User: Which surface does this minibinder cover on its target, a DUF924 domain-containing protein from Ponticaulis?

Target sequence: MTAADNKDAIDFLDFWLSAGPSKWFSGGEAFDEKCRAYEALWEKGAAGELDSWADTASGMLSLIILLDQIPRNIFRGDAKQFSTDAKALDLARVAIERGDDKTQMMPTRNFFYLPFMHSEDLADQQLCCDLLRPLNSREHYYFALVHMDAIARFGRFPHRNKMLGRETTEAEKAYMKSGGFGA

Starting binder: SDEALREFLADIGMTEEQFEESLENLVKEMRKKGLSDEEIQQIVDAIQKEPSLLLFFLMRYFPRMF

Co-folded model of the target and the binder:
């Protein structure tokens, strides 16, 4: 990783982490607008031009957040928000295997786990729960369990169906109507 | 209670200021989605009593965790 690449990774990570949980969970349109400054950087990440960020634990975290989180802010309501989830997940597997997540405390550590929580594969959901369970955060573990419940029931997140052009089953309709995740 | 709030903030890594900002953002989104002032107030009162409900409602109205 070059000095210029390292600076870009640090600057992006600082932007994201300094925004804090109020922006991460509920930042709305104003925060989405700030995130749009990173669309070109996200495009480079998607194209593999930033893969050297993965050479260090902090660069890996920056790249995972860029690929998993930024599209959710800048492509809200569009299937494109999920377009780099698979790449973020592949990077997160390497990060966990290397122990990169252990360089961070909660809540920051959770960003290494979000790609598993966003996966429509039950084994990934189970791993997310296993990684969070010993960390003594009731709230993060509760969110992991809620995500896993949807995947255990349906093999997919029903609230994504409309954006992905997937037909919603009667069971999924009932789940969402009863207050299921994303309803 | 003040202790319940303190425990929640520590768990999630949030300051009191960030909690209030998130609550304000939630209220704005609920109003945008058509909830009445009475419905919104009932939810705000519930969150004040049990602060962890903030994340439950944020997940519903701001499904960023996907």

Advisor: It covers a mostly helical patch that includes target P21, F25, F143 and F181, with polar residues such as S26, S137 and E139 alongside. All structures and binding outcomes here are computed, not measured. Each mutant is compared with the parent, the best design up to that point.

User: Does binding get worse or better with S22D+L55I+M59L in the binder?

Advisor: Much worse, most likely. In the parent, binder S22 hydrogen-bonds to target S26, while L55 and M59 in helix 4 rest against target F143 and nearby side chains. The mutant has no reliable modelled placement, so its contacts cannot be read and no single substitution can be blamed.

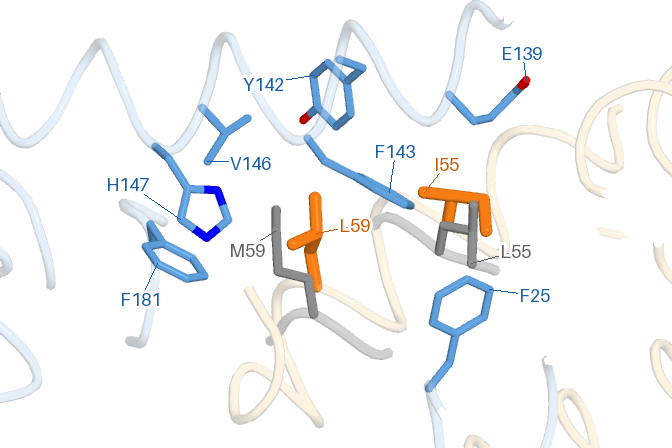
M59L and L55I near target F25, F143 and V146, with old side chains gray, new ones orange and target residues blue. The close-ups each come from a single predicted structure, whose polar contacts are dashed; some don't hold up in repeat predictions, and the text doesn't count them.

User: Might I12G be expected to bind more poorly?

Advisor: Yes, far poorer binding is expected. Binder I12, in helix 1, packs against target F25 and H140. Glycine only grazes target M106 and P107, the binder shifts, and its D11 loses hold of target S137. The isoleucine appears to anchor this helix.

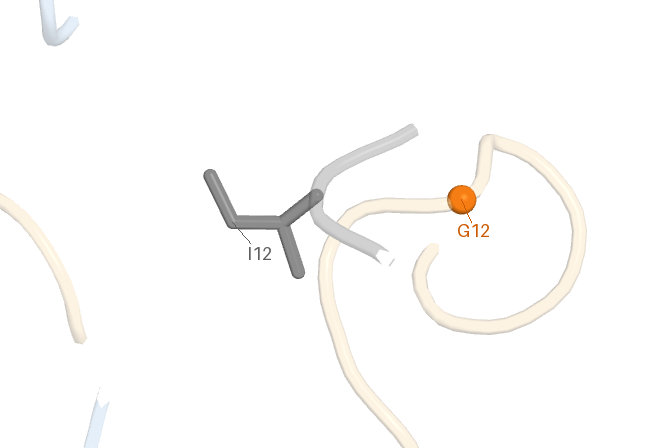
I12G, with the old binder laid onto the new pose and no target residue near enough to draw.

User: Does F8H+F56Y+F66L reduce affinity?

Advisor: Yes, predicted affinity falls sharply. Binder H8 gains a hydrogen bond to target E139, Y56 meets target Y142, and L66 trades target F181 for F25 and F143. However, binder D11 loses its bonds to target S137 and the R138 backbone, which may outweigh those additions.

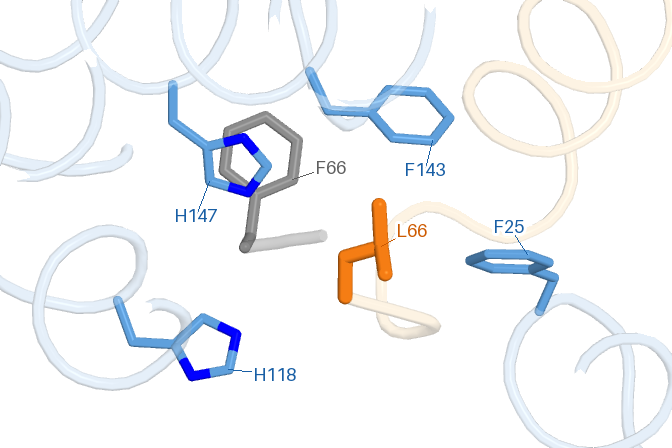
F66L beside target F25, H118 and F143, with the old binder laid onto the new pose.

User: Is binding worse or better with S22T+L58Y+F62Y?

Advisor: Worse, most likely. Both new tyrosines lie against target F25 and S26, which binder L58 only brushed, but binder T22 lacks the serine's hydrogen bond to target S26. That loss or crowding by the rings could be responsible.

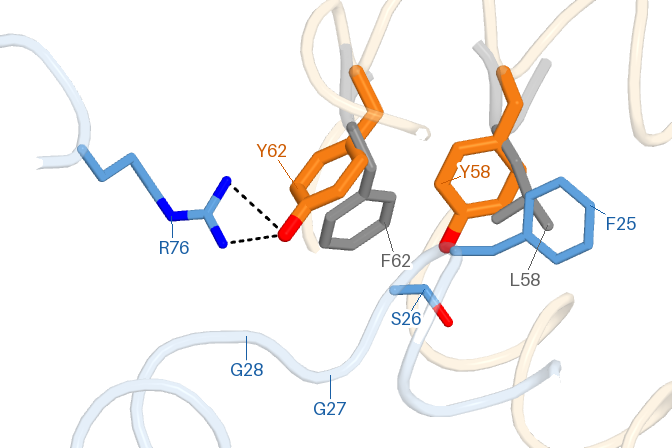
F62Y and L58Y around target F25, S26 and G27.

User: Might F56L weaken binding?

Advisor: No; binding should be similar. Binder F56, in helix 4, hardly reaches target Y142, and leucine sits more firmly against it. This seems to be a peripheral contact that needs no aromatic ring. The parent keeps F56.

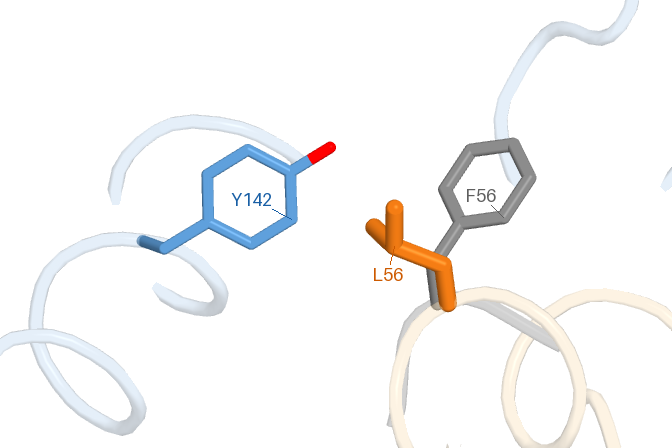
F56L next to target Y142.

User: Does D11H+G13W+Q18N lower affinity?

Advisor: Yes, steeply, according to the prediction. Binder D11 normally bonds to target S137 and the backbone of R138 and E139, G13 sits in a loop, and Q18 lies on target P21 and S22. The mutant finds no dependable pose. Losing the aspartate's bonds or forcing tryptophan into a glycine turn are both plausible causes.

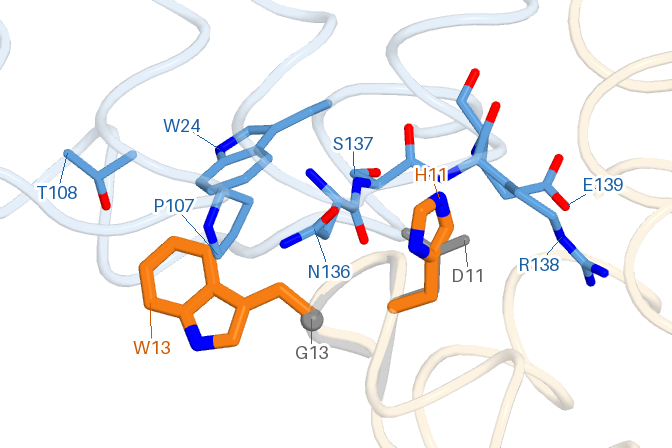
D11H and G13W near target P107, S137 and E139, with the mutant laid onto the parent's pose.

User: Which way does binding go with I12Y+M59L+F66I?

Advisor: Much worse, most likely. Binder Y12 keeps the isoleucine's partners and adds target P21, but neighbouring D11 lets go of target S137. Binder L59 loses target V146, and I66 touches F25 in place of F181 and H118. Staying largely hydrophobic is apparently not enough; shape may matter too.

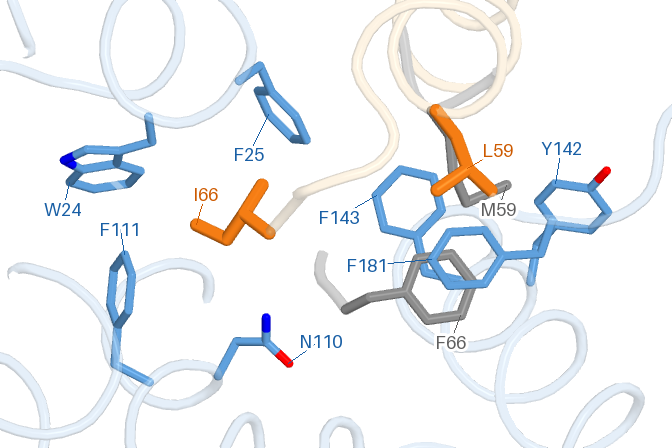
F66I and M59L among target F25, F143 and F181, with the old binder laid onto the new pose.

User: Would Q18R+L58V+M65F be expected to bind more poorly?

Advisor: Yes, far more poorly in the model. Binder R18 bonds to the target A19 backbone but leaves P21 and brings positive charge near target K23. Binder V58 and F65 both contact target F25, while I12 loses target H140. Charge repulsion may contribute, though it is not tested alone.

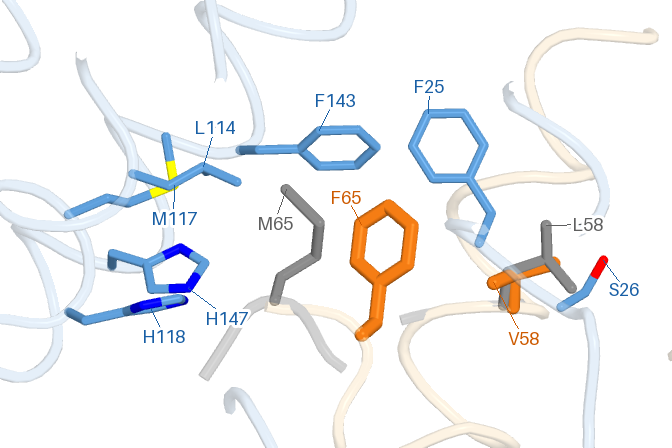
M65F and L58V near target F25, S26 and F143.

User: Does I12E reduce affinity?

Advisor: Yes, it is predicted to. Glutamate hydrogen-bonds to target H140 but gives up the packing on F25, and binder D11 again loses target S137. New links from binder E50 and S52 to target R138 do not make up for it. As with glycine, the result suggests this site needs a nonpolar side chain that fits.

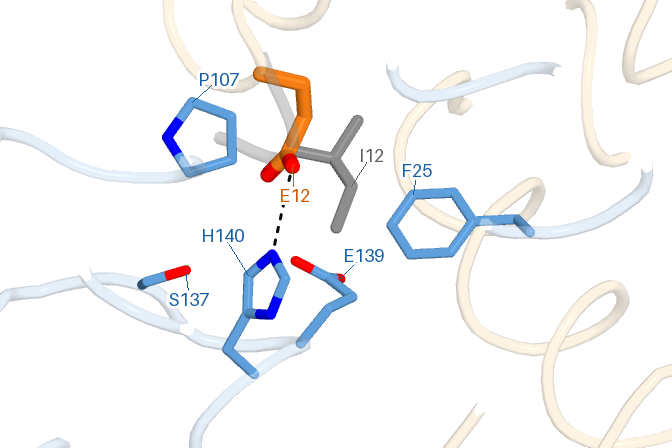
I12E among target F25, E139 and H140.

User: Does binding worsen or improve with I12R+M59Y+F66S?

Advisor: It most likely worsens greatly. Three hydrophobic binder residues, which cover target F25, F143 and F181 between them, become charged, bulkier or small and polar. No trustworthy pose emerges, so their separate effects are unknown.

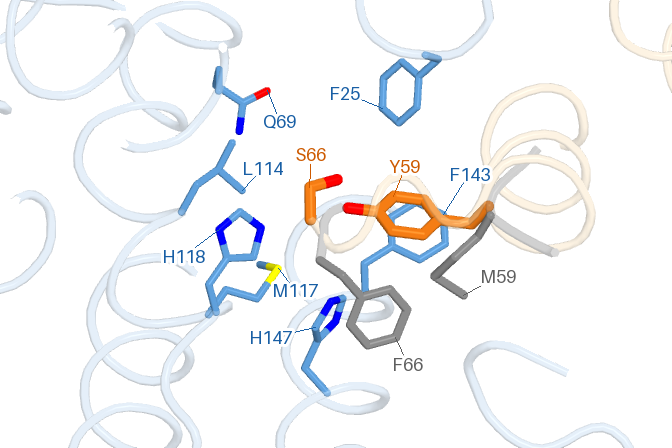
F66S and M59Y near target F25, H118 and F143.

User: Might N25R+F62N+M65F bind more poorly?

Advisor: Yes, poorer binding is expected. Binder R25 lies against target S26 and G28 without the asparagine's bond to the S26 backbone, and N62 mostly loses the ring's contact with S26. Binder F65 adds target F143 to F25, but the weakened hold on S26 may count for more.

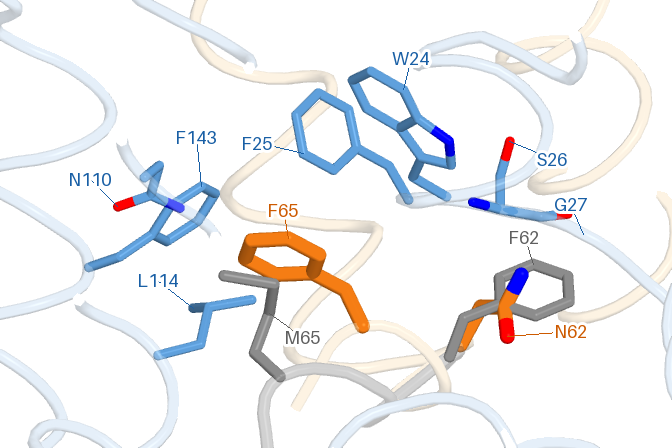
M65F and F62N around target F25, S26 and F143.

User: Does R64K cut affinity?

Advisor: No, predicted affinity stays about the same. Binder R64, in the C-terminal tail, only skims target R72, R76 and their neighbours. Lysine touches R76 but is still a positive charge beside another, so the chemistry changes little. The parent stays as it is.

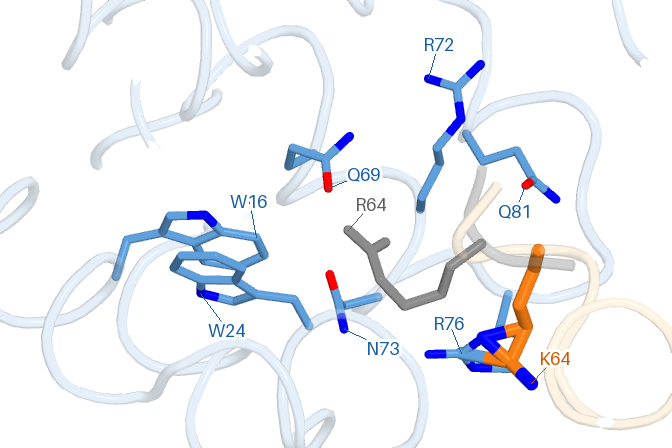
R64K near target R72, R76 and Q81.

User: Is binding worse or better with M65N?

Advisor: Better, most likely. Binder M65 simply rests on target F25. Asparagine keeps that contact and adds hydrogen bonds to the F25 backbone and to target R76, which plausibly explains the gain: its short amide reaches polar groups that methionine leaves unused. Elsewhere, a bond to target S26 passes from binder S22 to N25. This mutant becomes the parent.

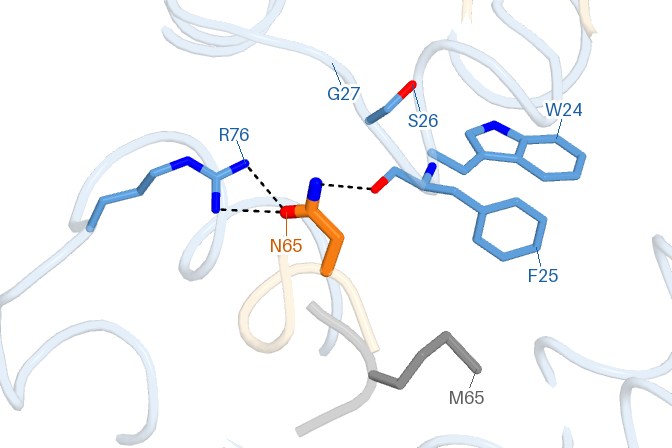
M65N beside target F25 and R76, with the old binder laid onto the new pose.

User: Might N25S+L55F+R64Q weaken binding?

Advisor: No; it should bind better. Binder S25 keeps the bond to the target S26 backbone, and binder S22 regains its bond to S26. Binder F55 sets a ring against target F25 and F143, though it loses E139, and Q64 removes the positive charge beside target R76. Aromatic packing and relieved repulsion could each help. All three substitutions carry forward.

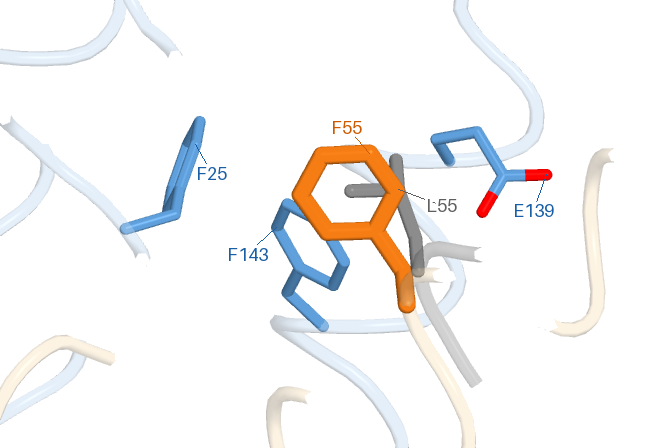
L55F among target F25, E139 and F143.

User: Does D37E reduce affinity?

Advisor: No, it leaves computed affinity about as it is. Binder position 37 is in helix 3, where neither acid makes lasting contact with the target. The parent keeps D37.

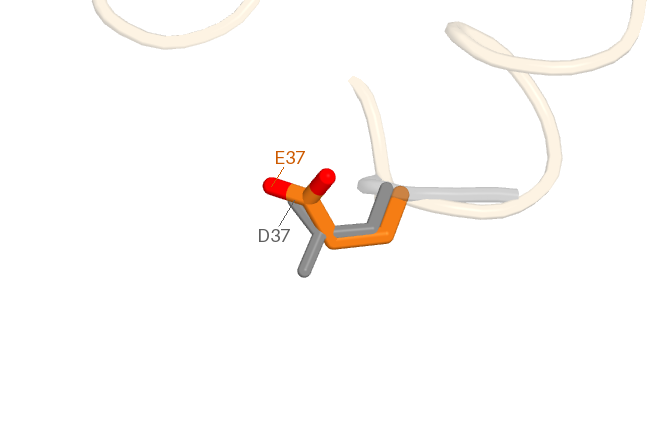
D37E, with no target residue close enough to draw.

User: Does F8V+F57Y+Q64E make binding worse or better?

Advisor: Better, most likely. Binder Q64 made only glancing contacts, whereas E64 forms a salt bridge with target R76 and hydrogen-bonds to Q81 and the G77 backbone. Binder V8 largely withdraws from target E139, which F55 now touches, and position 57 stays off the interface. Glutamate is the likeliest contributor, although it is not isolated. The parent takes all three.

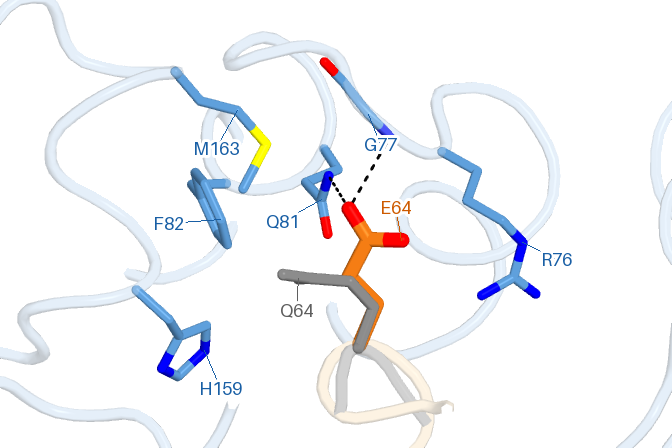
Q64E beside target R76, G77 and Q81.

User: Could F55Y+E64D+F66Y be expected to bind more poorly?

Advisor: Yes, much poorer binding is expected. Binder D64 keeps the charge but loses the salt bridge and both hydrogen bonds, presumably because it is one carbon shorter. The tyrosines stay on target F25 and F143, but Y55 loses E139 and Y66 loses F181. Binder I12 also slips off target F25 and F143, so the damage may be shared.

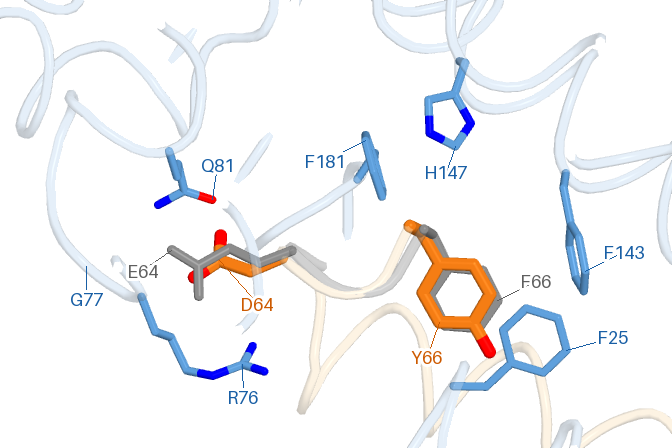
F66Y and E64D near target F25, R76, Q81 and F143.

User: Does M14L lower affinity?

Advisor: Yes, the prediction is lower. Binder M14, in the loop after helix 1, rests on target P21. Leucine touches both P21 and target S22, but binder I12 loses target H140, Q18 loses P21, and F55 loses E139. The branched side chain may nudge its neighbours out of place, and M14 stays.

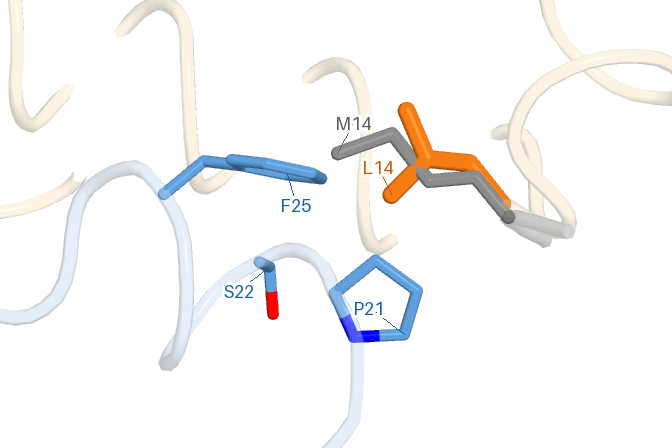
M14L next to target P21, S22 and F25.

User: Which design comes out best overall?

Advisor: The one with F8V+N25S+L55F+F57Y+R64E+M65N relative to the start. It is predicted to bind far better than the starting binder, and its interface is modelled with confidence.

Final binder: SDEALREVLADIGMTEEQFEESLESLVKEMRKKGLSDEEIQQIVDAIQKEPSLLFFYLMRYFPENF

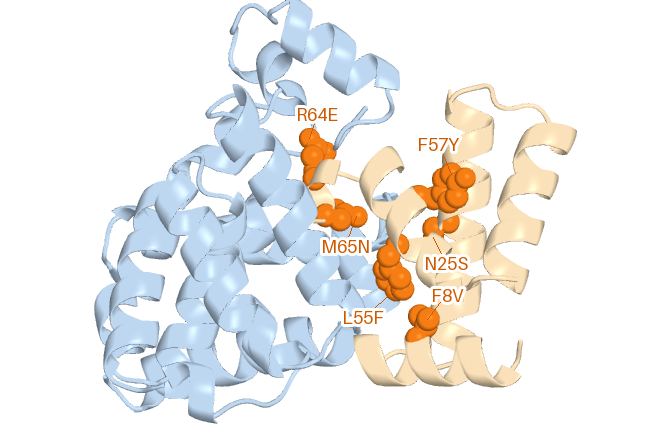
The final complex, with the target pale blue, the binder pale orange and side chains that differ from the start as orange spheres.

User: What does this target want from a binder?

Advisor: The predictions favor a hydrophobic centre with well-placed polar groups around it. Binder I12, F55, M59 and F66 together cover target F25, F143 and F181. The evidence is most direct for isoleucine at 12, and unbranched methionine is preferred to leucine at 14, against target P21.

Around that centre, the favored design has binder D11 bonding to target S137 and the adjacent backbone, and serines at 22 and 25 bonding to target S26. In the tail, an asparagine at 65 reaches the target F25 backbone and R76, and a glutamate at 64 is long enough to pair with R76 and Q81. Apart from N65, these preferences rest on contacts and combined substitutions.

The predictions argue against glycine or charge at binder 12 and against changes that pull D11 off target S137. More tentatively, they disfavor shortening the acid at 64, positive charge near target K23 or R76, and tyrosines in place of the central phenylalanines. Conservative changes at binder 37 and 56 are expected to matter little.